A phenylalanine on a strand of the target, RusA family crossover junction endodeoxyribonuclease from Chlorobium phaeovibrioides, lay between two helices of the starting design, a 75-residue minibinder. The site continued along a target helix bearing leucines and glutamates and into nearby loops. All structures and binding effects described here came from calculation rather than experiment.

Target sequence: MHYEFLIPGTPQALKRHRTYRFGNKNINVDPSSAAKENFLLQALEHRPPEPLREALAVTLQFCFARPKSHFRGKSSTRLKADAPHWHTGRPDVDNLQKFIMDSLNGTFWHDDSCIASIKAEKIYHAVPGIHIRIEAASDPSVSSNRTEP

Starting binder sequence: GEEEILREAFQSALYRLLKTLSNMDEFMRKVEEFLDEVGLTDPKKRAKLKKEARKRFERLLRYREEREERRRESQ

Predicted starting complex, target first:
């Protein structure tokens, strides 16, 4: 099992939930919900027929557009020699990861608990977007080359 | 104001329902429950929000249907 796709657009981080009072009831509100809906609509064409239930390995790469300062002079294609590869500003990678997990939970996998491993990176790229790879987690107990210390 | 807060709460609830439900009747029942929960009684405002919710769910169902047809054609 293997899913790999790109969702274009600047990566969004999950915002903190807020609670509002309506009469005698407290309603918990997710201010990221509009962004998550837009993301989900773009992701739906890649959705598995049923939410995945097996152990999953997920790889996320958050691609941010390069600022003008990364380019030589007024060029939009020629990078400075010291232009960074890694994005080390805000948003934080953990909040970007949470946005994806919240967006795909229940639709791509039945529950986040299925994710046995997850790798997330922030990088600069010519085109902003989120690369997502979902695979069955490897079971080391089936490898005949496995050795115990 | 109150209208802005209601709007944000509606968007948040709608997203959860759009994501998890595949049946229009169940979806609309849950929308009604939300409107009751927040104490919205104005029939005109309720009708407007319900119409919006139905339209967005129909769009989502259409996206699912169109994606399914494209997958079949590419096989």
């Amino acid at each position: 099992m293997h899913y790999e796709f790109l969702i274009p657009g600047t990566p969004q981080a999950l915002k903190r939930h807020r609670t509002y009072r309506f009469g005698n009831k407290n309603i918990n509100v997710d201010p990221s919900s509009a962004a998550k809906e837009n993301f989900l609509l773009q992701a739906l064409e890649h959705r598995p027929p049923e939410p995945l239930r097996e152990a999953l390995a997920v790889t996320l790469q958050f691609c941010f557009a390069r600022p003008k300062s990364h380019f030589r002079g007024k060029s939009s294609t020629r990078l400075k020699a010291d232009a960074p590869h890694w994005h080390t500003g805000r948003p934080d990678v953990d909040n970007l990861q949470k946005f994806i997990m919240d967006s795909l939970n229940g639709t791509f996998w039945h529950d986040d608990s299925c994710i046995a491993s997850i790798k997330a990176e922030k990088i600069y790229h010519a085109v902003p977007g989120i690369h997502i790879r979902i695979e069955a987690a490897s079971d080391p107990s089936v490898s005949s080359n496995r050795t115990e210390p | 104001g109150e209208e802005e807060i209601l709007r944000e709460a509606f968007q948040s609830a709608l997203y959860r329902l759009l994501k998890t439900l595949s049946n229009m009747d169940e979806f609309m029942r849950k929308v009604e429950e939300f409107l009751d929960e927040v104490g919205l009684t104005d029939p005109k405002k309720r009708a407007k929000l319900k119409k919006e919710a139905r339209k967005r769910f129909e769009r989502l169902l259409r996206y699912r249907e169109e994606r399914e047809e494209r997958r079949r054609e590419s096989q």

Each mutant was made from the reference, meaning the best design so far, and compared with it.

The first mutant had glutamate in place of Tyr15 and alanine in place of Arg67. On binder helix 1, Tyr15 had rested against target Ser33, Lys36 and Glu37; on helix 3, Arg67 had formed a salt bridge with target Glu45. Predicted binding went down. Glu15 lost Lys36, Ala67 touched Leu44 and Glu45 without pairing charges, and binder Gln11 lost its contacts. An acid beside target Glu37 may have been unfavorable, as may the missing salt bridge.

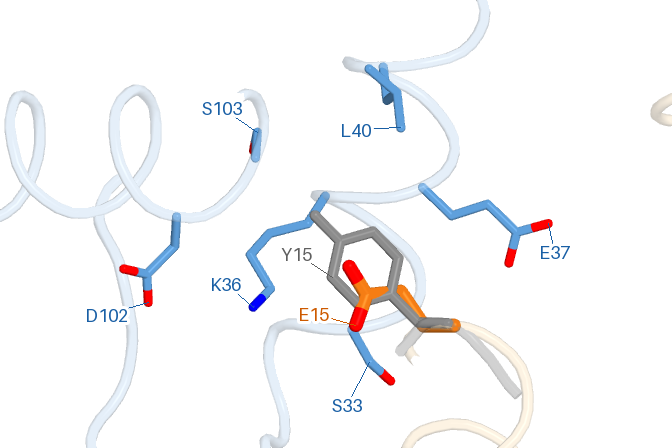
Glutamate in place of Tyr15 near target Ser33, Lys36 and Glu37, with the old side chain gray, the new one orange and target residues blue. Throughout, dashed lines are the polar contacts of just the one model drawn; the text goes by what most predictions agree on, which may be fewer bonds.

Phenylalanine in place of Tyr15 was paired with arginine in place of Lys19. Beside the tyrosine's patch, Lys19 had touched target Leu40 and Thr107 and hydrogen-bonded to the backbone of Asp102, Ser103 and Asn105. Set against the reference, this mutant was predicted to be inferior. Phe15 added Leu40 and Ser103 to its contacts, while Arg19 lost Leu40 and the bond to Ser103. Lysine's compact charged tip may fit that cluster of backbone carbonyls better.

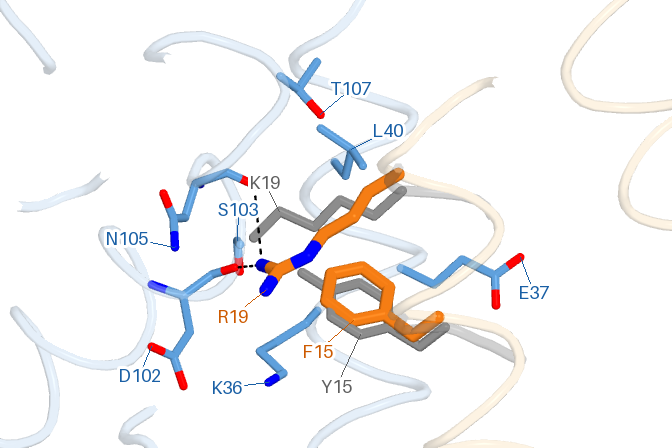
Phenylalanine in place of Tyr15 and arginine in place of Lys19, with target Leu40, Asp102, Ser103 and Asn105.

Another mutant carried aspartate in place of Glu8, arginine in place of Ala9 and aspartate in place of Ser12. These helix 1 residues had hydrogen-bonded to target Tyr20, leaned on Phe22, and hydrogen-bonded to the Asp30 backbone, respectively. With these substitutions, the modelled association deteriorated sharply, and no reliable placement of the binder emerged. Crowding at Phe22 or repulsion from Asp30 could have been responsible.

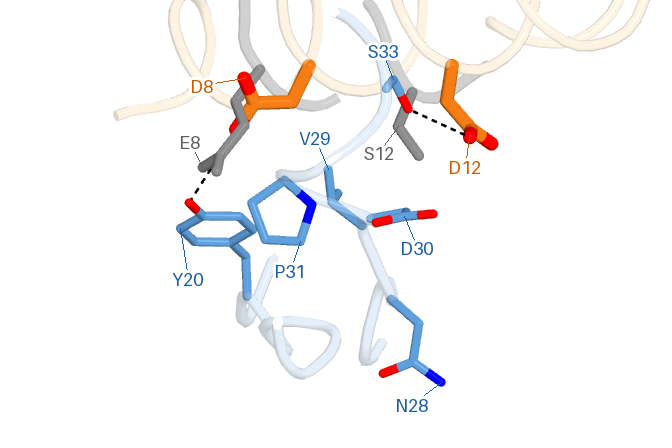
Aspartates in place of Ser12 and Glu8, with target Tyr20, Val29 and Asp30.

Phenylalanine in place of Ala9, lysine in place of Tyr15 and glutamate in place of Arg71 altered residues that had met target Phe22, the Ser33 to Glu37 stretch and the Arg47 backbone, respectively. Relative to the reference, predicted binding fell steeply. The complex was too uncertain to read contacts from, though a ring may simply not fit the space an alanine had filled.

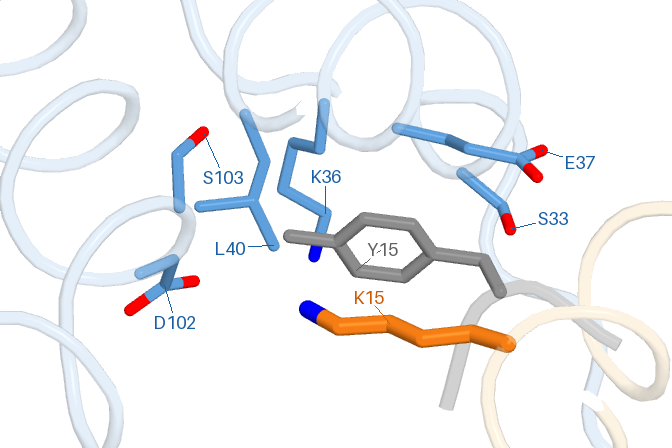
Lysine in place of Tyr15, with target Ser33, Lys36 and Glu37.

Serine in place of Gln11 came with glutamine in place of Arg64. Gln11 had touched target Ala34 and hydrogen-bonded to target Glu37, and Arg64 had sat near the like charge of target Arg47. The modelled complex weakened. Ser11 only grazed Ser33, and Gln64 settled on Leu44. Any relief of repulsion was apparently outweighed, perhaps because serine was too short to cover Ala34.

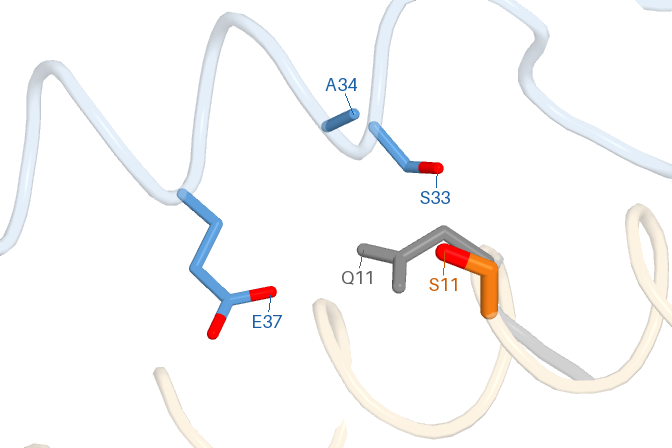
Serine in place of Gln11, with target Ser33, Ala34 and Glu37.

Valine in place of Ala9 was combined with lysine in place of the binder's Glu37. The alanine had adjoined target Phe22, and the glutamate, on helix 2, had lain along target Lys25 and Ile27. The predicted direction was steeply downward, with no dependable binding arrangement. Every enlargement of Ala9 had now accompanied such a result, suggesting a tight space, although the new lysine might also have repelled Lys25.

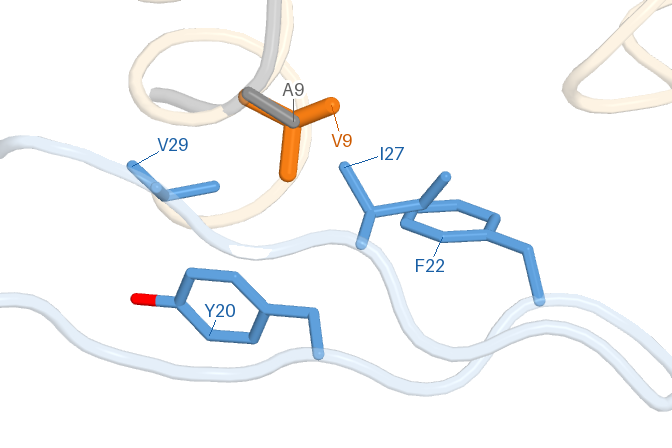
Valine in place of Ala9, with target Tyr20, Phe22 and Val29.

Aspartate in place of binder Glu37 and methionine in place of Arg71 changed the contact with target Lys25 and Ile27 and the hydrogen bond to the Arg47 backbone. Predicted binding was about the same as the reference's, which was kept. Asp37 gained a salt bridge with Lys25 but left Ile27, Met71 rested on Pro49, and binder Arg70 lost its salt bridge with Glu45. Gains and losses may have cancelled.

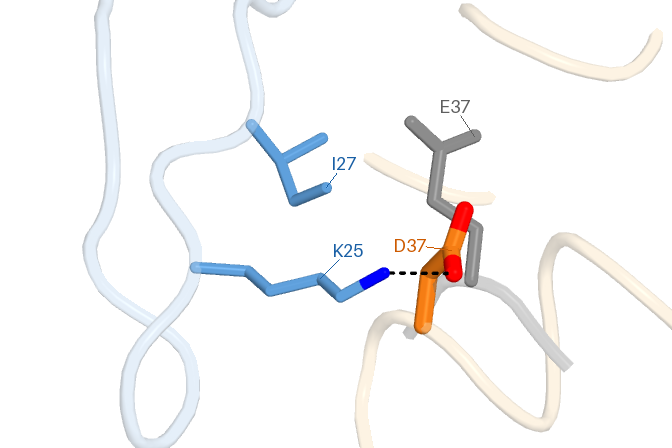
Aspartate in place of binder Glu37, with target Lys25 and Ile27.

Methionine in place of binder Glu37, again beside target Lys25 and Ile27, was tried with isoleucine in place of Leu60, a helix 3 residue that had only brushed target Leu41 and Leu44. The modelled association seemed to hold, and the reference stayed. Met37 kept the glutamate's partners, Ile60 lay against Leu41, and the Arg70 salt bridge was again lost. Binder position 37 appeared not to need a charge.

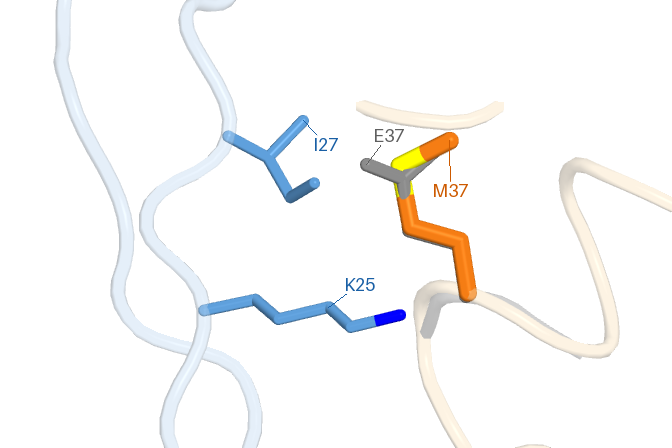
Methionine in place of binder Glu37, with target Lys25 and Ile27.

Tyrosine in place of Arg56 and methionine in place of Arg64 changed two helix 3 residues, one salt-bridged to target Glu37 and the other near target Arg47. Computed binding deteriorated greatly, and the binder could not be placed with confidence. Tyrosine cannot form a salt bridge, which offered a plausible but unisolated cause.

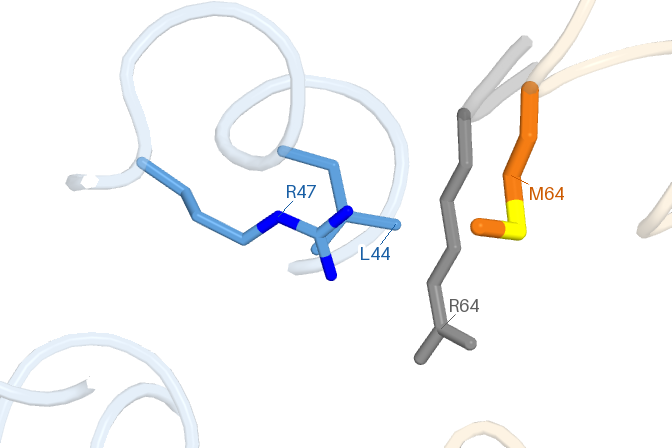
Methionine in place of Arg64, with target Leu44 and Arg47.

Leucine in place of Gln11 was joined by tyrosine in place of Val38. Gln11 had met target Ala34 and Glu37, while Val38 had pressed on target Phe22 from helix 2. Owing to this pair, the predicted complex weakened severely and had no trustworthy geometry. A tyrosine may have been too bulky where the binder closed around Phe22.

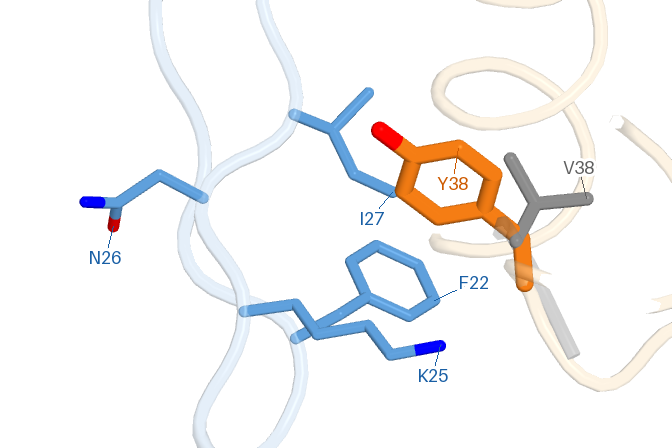
Tyrosine in place of Val38, with target Phe22, Lys25 and Ile27.

Glutamine in place of Ser12 accompanied tyrosine in place of Leu60. The serine had nestled against target Val29 and Asp30, hydrogen-bonding to the Asp30 backbone, and the leucine had skimmed Leu41 and Leu44. Predicted binding dropped far, leaving no credible model of the contacts. Both side chains had grown, but the closely held serine probably had less room to spare.

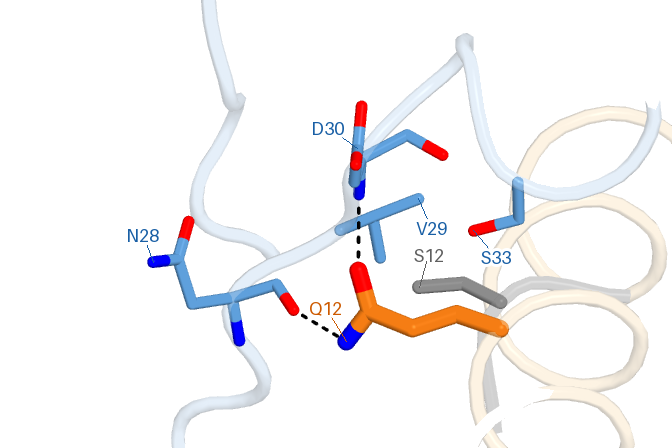
Glutamine in place of Ser12, with target Val29, Asp30 and Ser33.

Glutamine in place of Ile5 and asparagine in place of Gln11 changed residues that had covered target Tyr20 and Phe22, and target Ala34 and Glu37, respectively. This mutant's predicted binding proved superior, and it became the reference. Gln5 retained only Tyr20, and Asn11 lightly touched Ser33 and Ala34. Binder Glu8 also lost Val29, and Arg70 its salt bridge. The contacts did not explain the gain, but the hydrogen bond from position 11 was evidently dispensable.

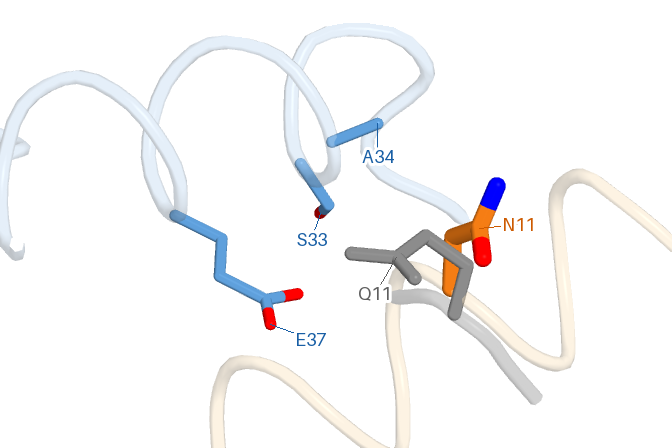
Asparagine in place of Gln11, with target Ser33, Ala34 and Glu37.

Tyrosine in place of the new Asn11, which had grazed target Ser33 and Ala34, came with lysine in place of Arg56, the salt-bridge partner of target Glu37. The modelled association deteriorated markedly. Yet Lys56 kept the salt bridge, and Tyr11 still skimmed Ser33, so the contacts left the size of the loss unexplained.

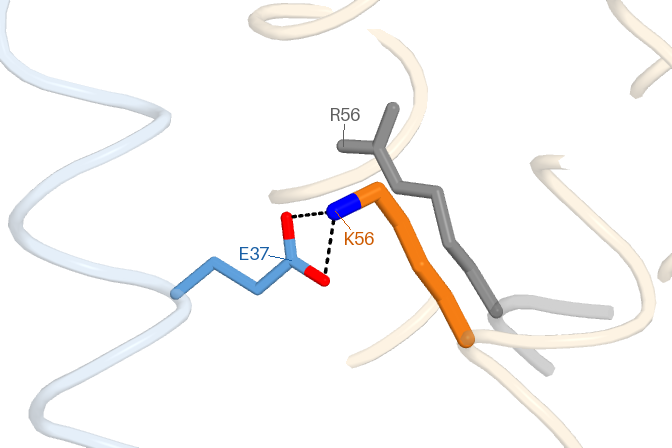
Lysine in place of Arg56, with target Glu37.

Isoleucine in place of binder Glu37 was paired with lysine in place of Arg67. In this reference, the glutamate had touched target Ile27, while Arg67 had lain against Glu45 and Arg47 and hydrogen-bonded to the backbone of Leu44 and Arg47. Predicted binding persisted essentially unchanged, and neither substitution was kept. Ile37 made only faint contact with Lys25 and Ile27. Lys67 traded the backbone bonds for a salt bridge with Glu45, perhaps an even exchange.

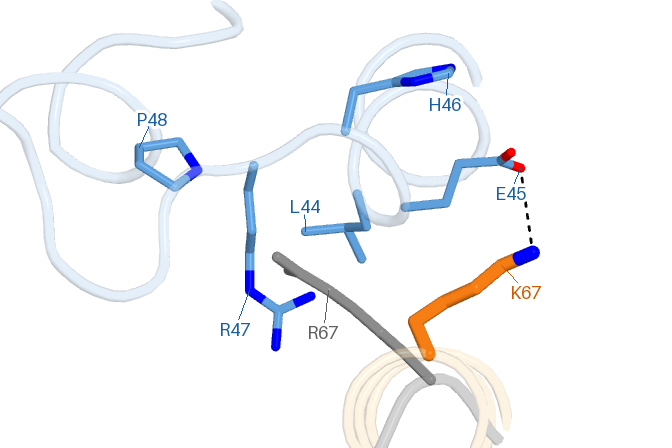
Lysine in place of Arg67, with target Leu44, Glu45 and Arg47.

Lysine in place of Arg59 and tyrosine in place of Leu60 altered helix 3 neighbors that had both touched target Leu41; Arg59 had also formed a salt bridge with target Glu37. The predicted complex strengthened, and this mutant became the reference. Lys59 kept only Leu41, but Tyr60 spread across Leu40, Leu41 and Leu44. Burying that greasy patch probably helped, which also pointed to Gln12 as the trouble in the earlier Tyr60 mutant.

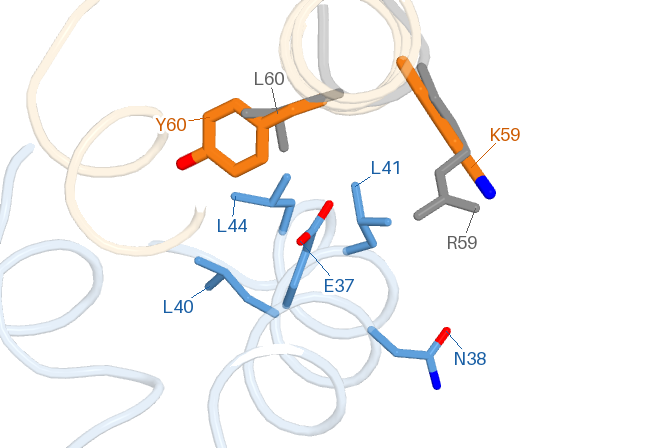
Tyrosine in place of Leu60 and lysine in place of Arg59, with target Glu37, Leu40, Leu41 and Leu44.

Phenylalanine in place of Tyr15 returned, with leucines in place of Tyr63 and Arg64. Tyr15 had contacted target Ser33, Lys36 and Glu37, Tyr63 had touched Leu41, and Arg64 had lain on Leu44 near Arg47. Predicted binding moved upward, and all three were kept. Phe15 exchanged Ser33 for Ser103, Leu63 covered Leu41 and Leu44, and Leu64 met Leu44 and Arg47 without a clash of charges. Broader nonpolar contact was a likely reason, though no substitution was tested alone.

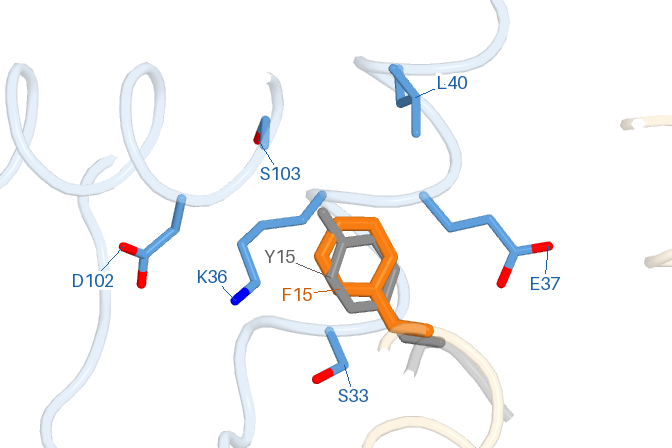
Phenylalanine in place of Tyr15, with target Lys36, Glu37 and Ser103.

That mutant was the best overall, with a confidently modelled interface and predicted binding far better than the starting design's. It carried Gln5, Asn11, Phe15, Lys59, Tyr60, Leu63 and Leu64.

Final binder sequence: GEEEQLREAFNSALFRLLKTLSNMDEFMRKVEEFLDEVGLTDPKKRAKLKKEARKRFEKYLRLLEEREERRRESQ

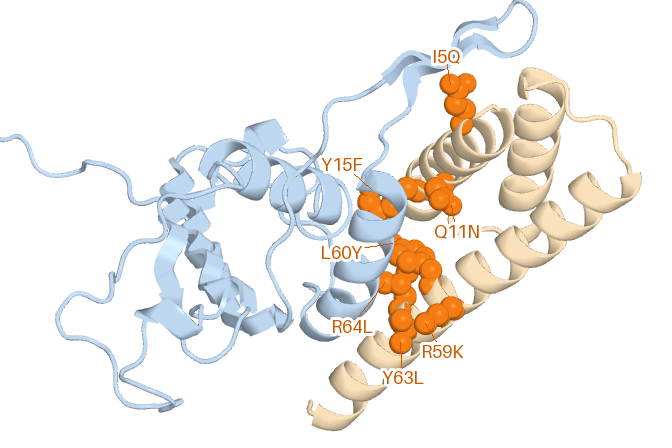
The whole final complex, with the target pale blue, the binder pale orange and side chains that differ from the start as orange spheres.

For this target, the predictions favored nonpolar cover over Leu40, Leu41 and Leu44, supplied by a tyrosine at binder position 60 and leucines at 63 and 64. They favored an aromatic ring at 15 against target Lys36 and Glu37, lysine at 19 for the backbone of Asp102 and Asn105, and arginine at 56 to pair with target Glu37. Near target Tyr20, Phe22 and Val29, the best design kept binder Glu8 as a hydrogen-bond partner, the compact Ala9, Ser12 and Val38, and polar amides at 5 and 11. Binder positions 37, 67 and 71 tolerated some change.

Since substitutions always came in groups, the cautions were inferences. The predictions argued against enlarging binder positions 9, 12 or 38, placing a large hydrophobic residue at 11 or a charge at 15, and replacing Lys19 or Arg56, even with another basic residue.